# An antibody Fv against a GntR-family regulatory protein

The target is a regulatory protein of the GntR family from Actinomycetes, possibly a single domain of it.

Target sequence: MPAFDPDPNLPGYTYLRFADYLTAEIDAGRLRAGSRLAGEQELAQVHGVSLGTVRRAMVVLRERGLVATWPSKGSFVAGEAAPPAGAGADGEGDEQP

Starting Fv: VH: EVQLVESGGGLVQPGGSLRLSCAASGFTFSKHEMNWVRQAPGKGLEWVSYINHYTNITYYADSVKGRFTISRDNAKNSLYLQMNSLRAEDTAVYYCARGIEYDPESDASNAFAYWGQGTLVTVSS VL: DIVMTQSPLSLPVTPGEPASISCRSSQSFEDDDGVSMLDWYLQKPGQSPQLLIYLTSNRASGVPDRFSGSGSGTDFTLKISRVEAEDVGVYYCMQSAGPPTFGQGTRLEIK

A model of the two together, with the target as the first chain:
């Protein structure tokens, strides 16, 4: 897994560079669909970024449809189950564990 | 223009249930995360619940967890809040809210740029 | 949860004078570029909240430039350079880095 460079003096917003880094790892298959991401604090420590950066990056990844978060279970790389149906799909998506 | 219109508020007894609706227009509803925020009379704002735009992933404030269920119907451009086991402290104006227009180049934000007019829920015997 | 504390809770202001509202968080949520997901809302009497400032210092569309936001770490400020009658209402800060939490509100009044 290539390392993320957290240097805040590099061009671009750190949170966006981190989101792009994680997107590239997902696209390359190094973070596999359905796998669990590390918790926020672990991600911050492993990659040398602040917790705030991790949280902003997760906003981007959710907007891109690349991660999903279950309360108390963590964040998971998306890309397996079909999206929830419009009508009647109240939290019962086919992704249920 | 973005419009959000809540409905379904009313008077209900403690222990009762009520279902709120939010009709959305002026944007692609299925691409936006949605929230409920409430305000008790004479009090401040309290975030209640969130629903993801792509999956059925939901999150709730501790004060409503296990009693309230957020859901959406993308075909009808509608957001819902099912409220069960209602308590006096749930009395509030309930707003649906949408985030700021996302710019993928610069400004990831969770700020609530669009709010409905609110619907009043009164829980009283 | 991140607790947000506003001061003052009541702010009487003479028209044309500046006003300043403080918001403090129980912990930092600043990213590595110094940006915090800290937002400000105004609720005018009888109205829904409206977004004024997002990401600490960005004015939302249509918000006059007499409104400005600043802050770092746990300390944030909303300033109004010249208060007008239309600015009356309750101001709320909100953090949106985790599950959103609001300050208790600051009621701005013309004295």
């Amino acid at each position: 897994m290539p390392a993320f460079d957290p240097d805040p003096n590099l061009p671009g917003y750190t949170y966006l560079r981190f989101a792009d880094y994680l997107t590239a790892e997902i696209d390359a298959g190094r973070l596999r669909a359905g796998s669990r991401l590390a918790g926020e604090q672990e991600l911050a420590q492993v990659h040398g970024v602040s917790l705030g950066t991790v949280r902003r990056a997760m906003v981007v990844l959710r907007e891109r449809g690349l991660v999903a978060t279950w309360p108390s279970k963590g964040s998971f790389v998306a890309g397996e189950a079909a999206p929830p149906a419009g009508a009647g799909a109240d939290g019962e998506g086919d992704e249920q564990p | 223009e973005v419009q959000l219109v809540e409905s379904g508020g009313g008077l209900v007894q403690p222990g009762g249930s009520l279902r709120l609706s939010c009709a959305a227009s002026g944007f692609t509803f299925s691409k936006h995360e949605m929230n409920w925020v409430r305000q008790a009379p004479g009090k401040g704002l309290e975030w209640v619940s969130y629903i993801n735009h792509y999956t059925n992933i939901t999150y709730y404030a501790d004060s409503v967890k296990g009693r309230f269920t957020i859901s959406r119907d993308n075909a009808k451009n509608s957001l819902y809040l099912q409220m069960n086991s209602l308590r006096a402290e749930d009395t509030a104006v309930y707003y649906c809210a949408r985030g700021i227009e996302y710019d993928p180049e610069s400004d990831a934000s969770n700020a609530f740029a669009y709010w409905g007019q609110g619907t009043l829920v009164t829980v009283s015997s | 949860d991140i607790v947000m504390t506003q001061s003052p809770l009541s702010l009487p202001v003479t028209p044309g004078e500046p006003a300043s509202i403080s918001c403090r968080s129980s912990q930092s949520f600043e990213d590595d570029d110094g940006v915090s997901m800290l937002d400000w809302y105004l609720q005018k009497p009888g109205q829904s909240p409206q977004l004024l400032i997002y990401l600490t210092s960005n004015r939302a569309s249509g918000v006059p430039d007499r409104f400005s936001g600043s802050g770092s770490g746990t300390d944030f400020t909303l300033k109004i350079s010249r208060v007008e009658a239309e600015d009356v209402g309750v101001y709320y800060c909100m953090q949106s880095a985790g599950p959103p939490t609001f300050g208790q509100g600051t009621r701005l009044e013309i004295k």

The site includes a helical surface bearing Thr14, Tyr15, Thr53, Arg56, Val59, Arg62 and Glu63, flanked by a loop at Val49 and Ser50 and by the strand and loop from Ala68 to Ser72. Antibody residues are marked HC (heavy chain) or LC (light chain) and numbered sequentially along each chain; unmarked residues belong to the target.

All structures and binding effects described here are computed, and none has been measured. Each design is made from and compared with the parent sequence, the best one so far.

Design 1. HC Tyr54Arg + HC Thr58Asp + HC Asn110Lys. In CDR-H2, HC Tyr54 grazes Gly65 and HC Thr58 grazes Pro71, while HC Asn110 in CDR-H3 rests on Val59. Predicted affinity rises, and all three swaps enter the parent sequence. HC Arg54 hydrogen-bonds to the Glu63 backbone and lies against Arg64 and Gly65, HC Asp58 makes no lasting contact, and HC Lys110 stays on Val59, close to the like-charged Arg62. The pose shifts, losing the HC Ala108 backbone bond to Tyr15 and the LC Met37 contact with Arg55. Arginine suits the exposed carbonyls at a helix end, but its contribution is not isolated.

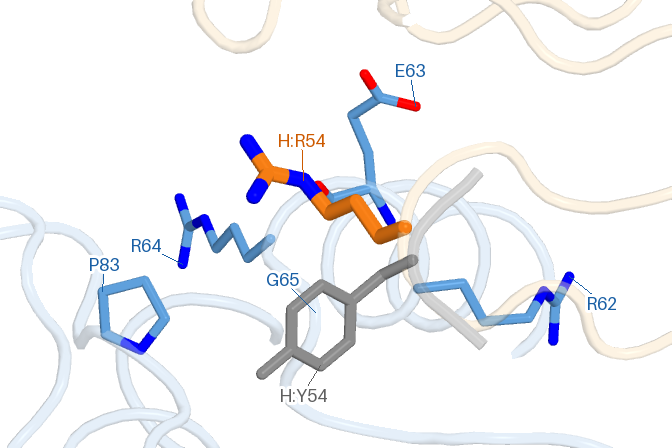
HC Tyr54Arg beside Arg62, Glu63, Arg64 and Gly65, with the old side chain gray, the new one orange and target residues blue. Only one of the repeated predictions is pictured each time, with dashes for its possible hydrogen bonds; only those that persist from model to model count as bonds in the text.

Design 2. HC Glu33Asn. This CDR-H1 glutamate forms a salt bridge with Arg62 in the starting Fv but has no steady partner in the parent sequence. The swap is predicted to be severely damaging, leaving no reliable pose, and is discarded. Direct contacts do not explain this. The negative charge may help offset the neighboring positive charges of Arg62 and HC Lys110.

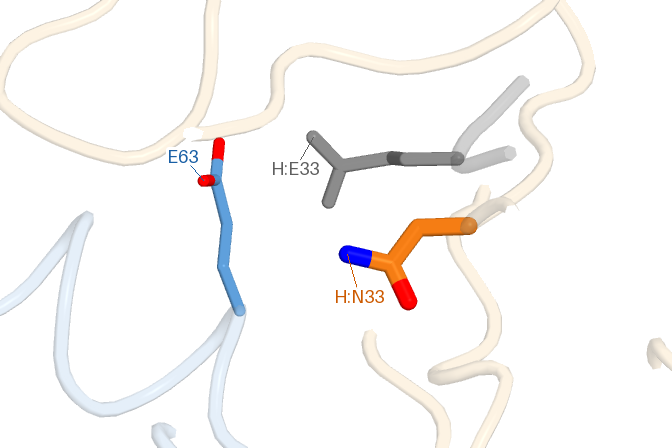
HC Glu33Asn, shown with Glu63.

Design 3. HC Asp107Leu + LC Gly98Asp. HC Asp107 in CDR-H3 brushes Tyr15, and LC Gly98 in CDR-L3 has no regular contact. The pair outperforms the parent sequence in silico and is carried forward. HC Leu107 lightly touches Tyr15 and Arg56, LC Asp98 just reaches Arg55, and the backbones of HC Ser106 and HC Ala108 gain hydrogen bonds to Tyr15. Leucine may settle the loop beside the aromatic ring, and aspartate may complement the arginine, but either swap could account for the gain.

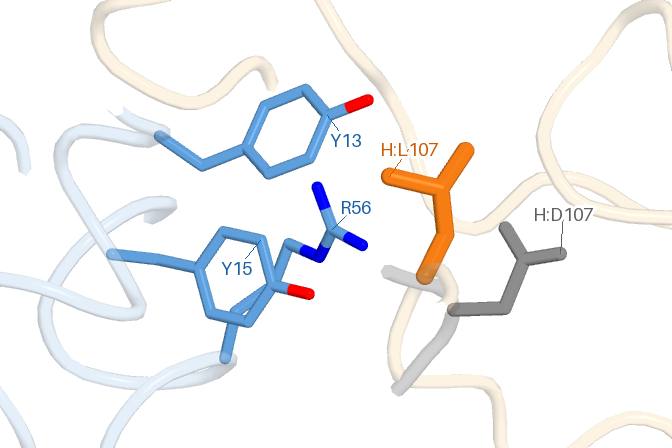
HC Asp107Leu near Tyr13, Tyr15 and Arg56.

Design 4. HC Lys110Asn. The lysine lies against Val59, with its charge near Arg62, and this swap restores the starting residue. Predicted affinity falls, so lysine stays. Asparagine still meets Val59, but the pose moves and the HC Ser106 bond to Tyr15 disappears, although LC Val35 gains contact with Arg56 and LC Met37 with Val59. The longer side chain may hold CDR-H3 in a better position, outweighing any repulsion from Arg62.

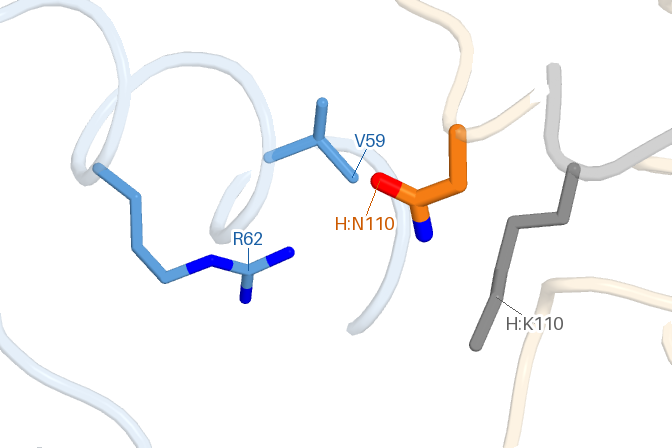
HC Lys110Asn with Val59 and Arg62.

Design 5. LC Asp32Met + LC Val35Leu. In CDR-L1, LC Asp32 nestles against Thr14, Val49 and Ser50 and hydrogen-bonds to Ser50 and Thr53 through both side chain and backbone. LC Val35 only skims Arg56. The design underperforms badly in silico, with no dependable pose, and is dropped. Methionine cannot replace the carboxylate's hydrogen bonds, which is the likelier cause, although the leucine may contribute.

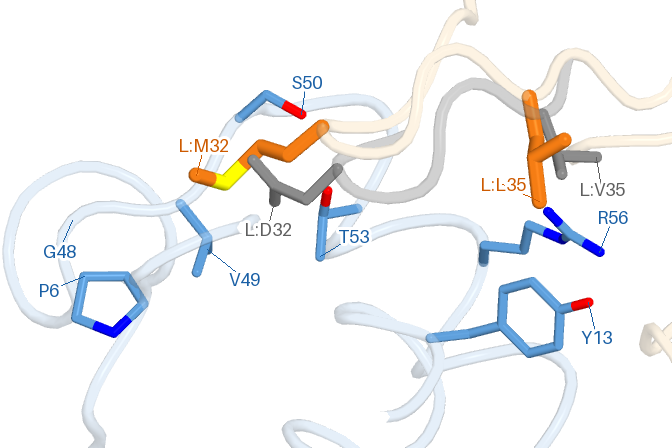
LC Asp32Met + LC Val35Leu among Val49, Ser50, Thr53 and Arg56.

Design 6. HC Lys110Asn + LC Pro99Ile. HC Lys110 sits on Val59 near Arg62, while LC Pro99 in CDR-L3 makes no persistent contact. The combination is predicted to be tolerated, with no clear gain, and the parent sequence stands. In a shifted pose, HC Asn110 hydrogen-bonds to Arg62 and LC Ile99 grazes Ser72. HC Glu33 forms a salt bridge with Arg62, HC Thr55 meets Ala68 and LC Met37 meets Val59, but the HC Ser106 bond to Tyr15 is lost. Comparison with design 4 suggests that the isoleucine offsets the cost of the asparagine.

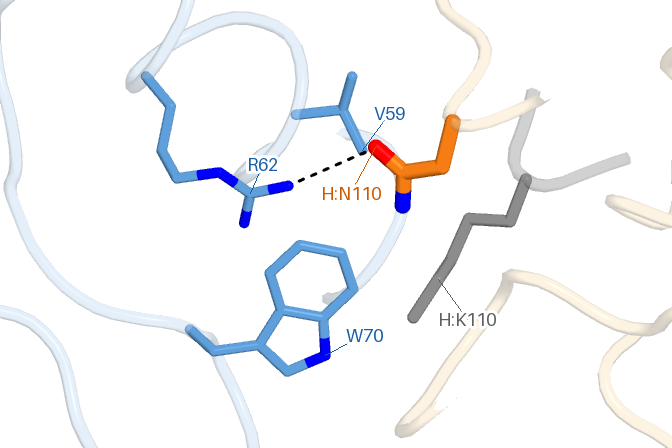
HC Lys110Asn with Val59, Arg62 and Trp70.

Design 7. HC Asn52Ser + HC His53Asp. These CDR-H2 residues make glancing contact with Arg62 and Glu63, respectively. The swaps are predicted to be damaging and are not kept. Neither new residue holds a contact, the pose changes, and HC Arg54 leaves Gly65. The shorter side chains may support the loop less well, and aspartate may be repelled by Glu63; the two effects cannot be separated.

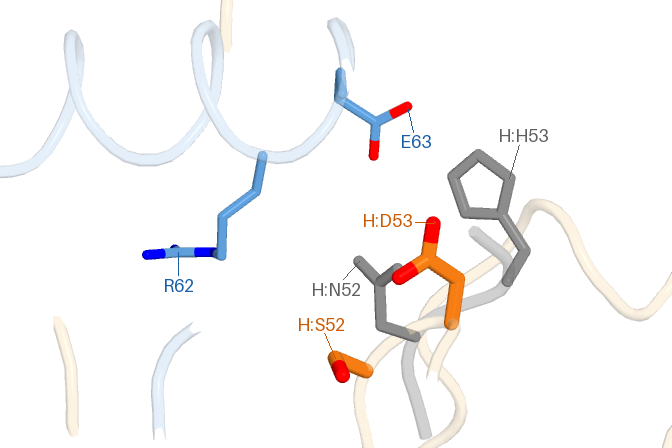
HC Asn52Ser + HC His53Asp opposite Arg62 and Glu63.

Design 8. HC Pro104Glu + HC Leu107Asp. Within CDR-H3, HC Pro104 brushes Leu16, and HC Leu107 brushes Tyr15 and Arg56. Predicted affinity falls sharply, no credible pose emerges, and both swaps are discarded. Earlier designs dock with HC Asp107, so that reversion alone seems an incomplete explanation. Losing proline's rigidity while adding two acids to an already acidic loop may disturb its shape.

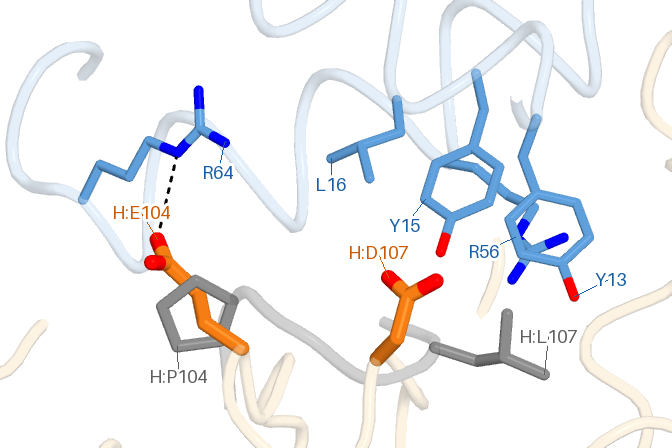
HC Pro104Glu + HC Leu107Asp near Tyr13, Tyr15, Leu16 and Arg56.

Design 9. LC Asp32Trp. The aspartate fits against Thr14 and Val49 while bonding to Ser50 and Thr53. Its replacement is predicted to be highly damaging and is rejected. The complex cannot be modelled with confidence. An indole is probably too bulky for this polar niche, and it cannot accept hydrogen bonds as a carboxylate does.

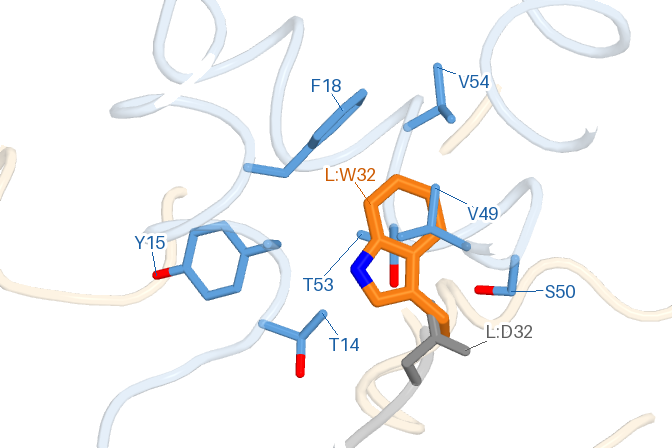
LC Asp32Trp, laid onto the parent's pose, among Thr14, Tyr15, Val49, Ser50 and Thr53.

Design 10. LC Asp32Ser + LC Ala97Gly. The same aspartate, bonded to Ser50 and Thr53, is exchanged along with a CDR-L3 alanine that skims Arg55. This design falls far below the parent sequence in silico, lacks a trustworthy pose and is set aside. Glycine may loosen CDR-L3, so the cause is not isolated. Still, methionine, tryptophan and serine at LC position 32 all accompany large losses, suggesting a need for the carboxylate itself.

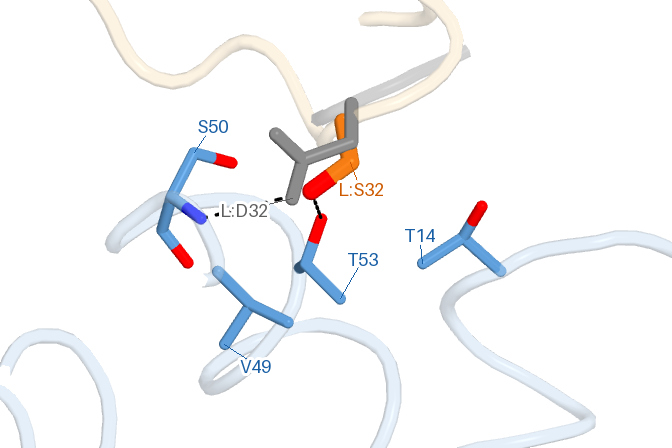
LC Asp32Ser with Thr14, Val49, Ser50 and Thr53.

Design 11. HC Ile57Leu. This CDR-H2 isoleucine lies against Ala68 and Trp70 on the target's strand. Leucine underperforms in silico, and isoleucine is retained. The new side chain keeps both contacts and adds Thr69, and LC Met37 reaches Val59. However, the pose shifts, costing the HC Ser106 bond to Tyr15 and the packing of LC Asp31 against Arg56. A change in branching seems enough to unsettle distant parts of the interface.

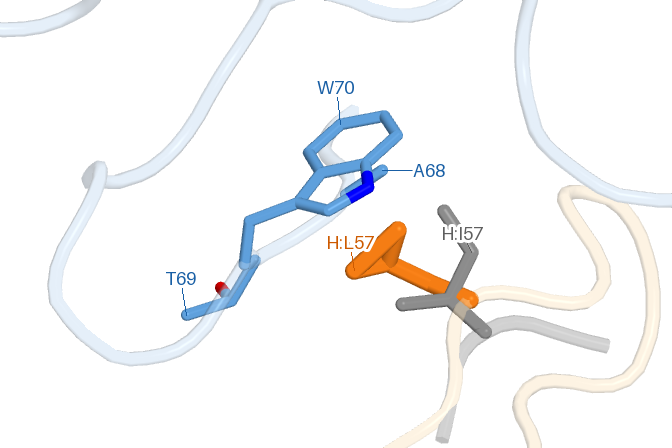
HC Ile57Leu against Ala68, Thr69 and Trp70.

Design 12. HC Thr55Arg. The threonine, in CDR-H2, makes only slight contact with Ala68. Predicted affinity drops steeply, with no reliable pose, and the swap is abandoned. So light a contact does not explain the loss. A long cation next to HC Arg54 might crowd the strand or distort the loop.

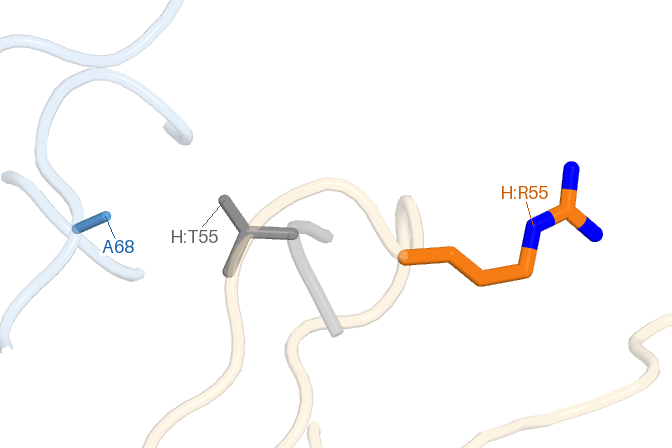
HC Thr55Arg beside Ala68.

Design 13. LC Pro99Ile. The proline, which has no steady contact with the target, is now exchanged alone. The swap is predicted to be strongly advantageous and joins the parent sequence. Isoleucine has no steady target contact either, but HC Tyr59 gains a hydrogen bond to Ser72. The benefit therefore appears indirect, perhaps arising from a change in CDR-L3 shape or in packing between the antibody chains.

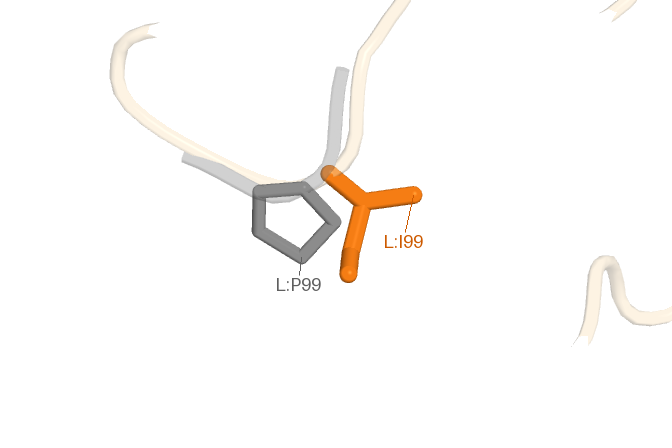
LC Pro99Ile, with no target residue close enough to be drawn.

Design 14. HC Tyr102Phe. This CDR-H3 tyrosine rests against Glu63. Removing its hydroxyl is predicted to be tolerated, with essentially no change, and the parent sequence keeps tyrosine. Phenylalanine holds the Glu63 contact and also meets Val60, which suggests that the ring supplies the useful interaction and the hydroxyl adds little.

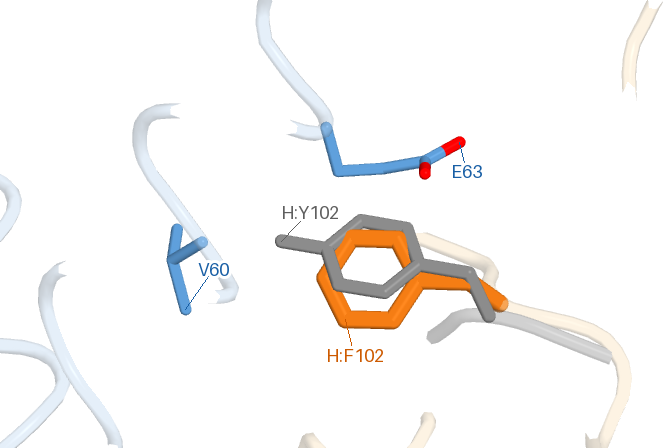
HC Tyr102Phe with Val60 and Glu63, the parent laid onto the new pose.

Design 15. HC Leu107Glu. In the current parent sequence, the leucine hydrogen-bonds to Tyr15 through its backbone. Predicted affinity falls markedly, and leucine stays. Glutamate preserves that bond, but the pose shifts: HC Ala108 no longer packs against Tyr15, HC Tyr59 loses its bond to Ser72, and HC Arg54 trades the Glu63 backbone for that of Gly65. New contacts of HC Thr55 with Ala68 and LC Val35 with Arg56 do not compensate. Together with designs 3 and 8, this suggests that a nonpolar side chain suits the position better than an acid.

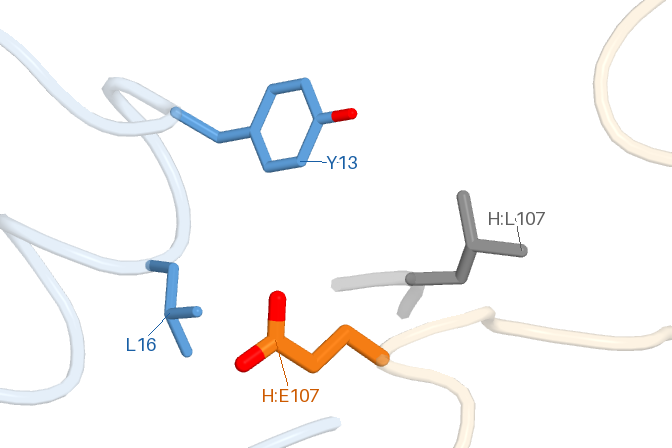
HC Leu107Glu near Tyr13 and Leu16, the parent laid onto the new pose.

The best overall is design 13, carrying HC Tyr54Arg + HC Thr58Asp + HC Asp107Leu + HC Asn110Lys + LC Gly98Asp + LC Pro99Ile. It far outperforms the starting Fv in silico, and its interface is modelled with confidence.

Final Fv: VH: EVQLVESGGGLVQPGGSLRLSCAASGFTFSKHEMNWVRQAPGKGLEWVSYINHRTNIDYYADSVKGRFTISRDNAKNSLYLQMNSLRAEDTAVYYCARGIEYDPESLASKAFAYWGQGTLVTVSS VL: DIVMTQSPLSLPVTPGEPASISCRSSQSFEDDDGVSMLDWYLQKPGQSPQLLIYLTSNRASGVPDRFSGSGSGTDFTLKISRVEAEDVGVYYCMQSADIPTFGQGTRLEIK

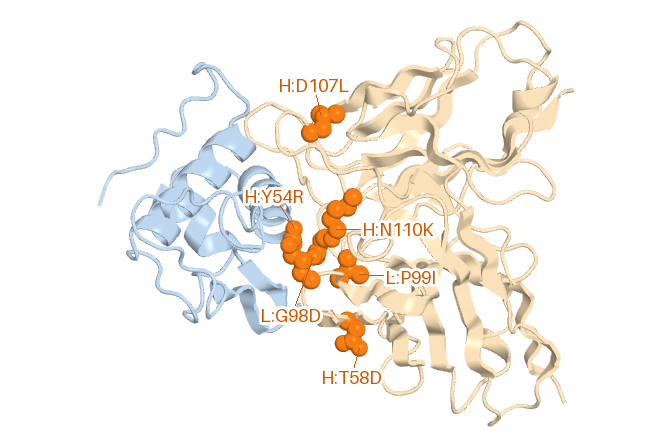
The final complex, with the target pale blue, the antibody pale orange and side chains that differ from the start as orange spheres.

For this target, the predictions favor an acidic, hydrogen-bonding CDR-L1. LC Asp32 engages Ser50 and Thr53, flanked by LC Asp31 in a salt bridge with Arg56 and LC Asp33 bonded to Thr14. In CDR-H3, they favor a backbone presented to Tyr15 along HC positions 106 to 108, with nonpolar leucine at 107, lysine at 110 against Val59, and an aromatic ring at 102 against Glu63. In CDR-H2, the favored arrangement has HC Arg54 bonding to the Arg62 and Glu63 backbone, β-branched HC Ile57 on the strand, and HC Tyr59 at Pro71 and Ser72. LC Ile99 and HC Glu33 are preferred despite having no steady target contact.

The predictions disfavor replacing LC Asp32, neutralizing HC Glu33, adding acids at the tip of CDR-H3, placing arginine at HC position 55, and shortening HC positions 52 and 53 together. Even a conservative swap can be costly in the model if it moves the antibody enough to break contacts elsewhere.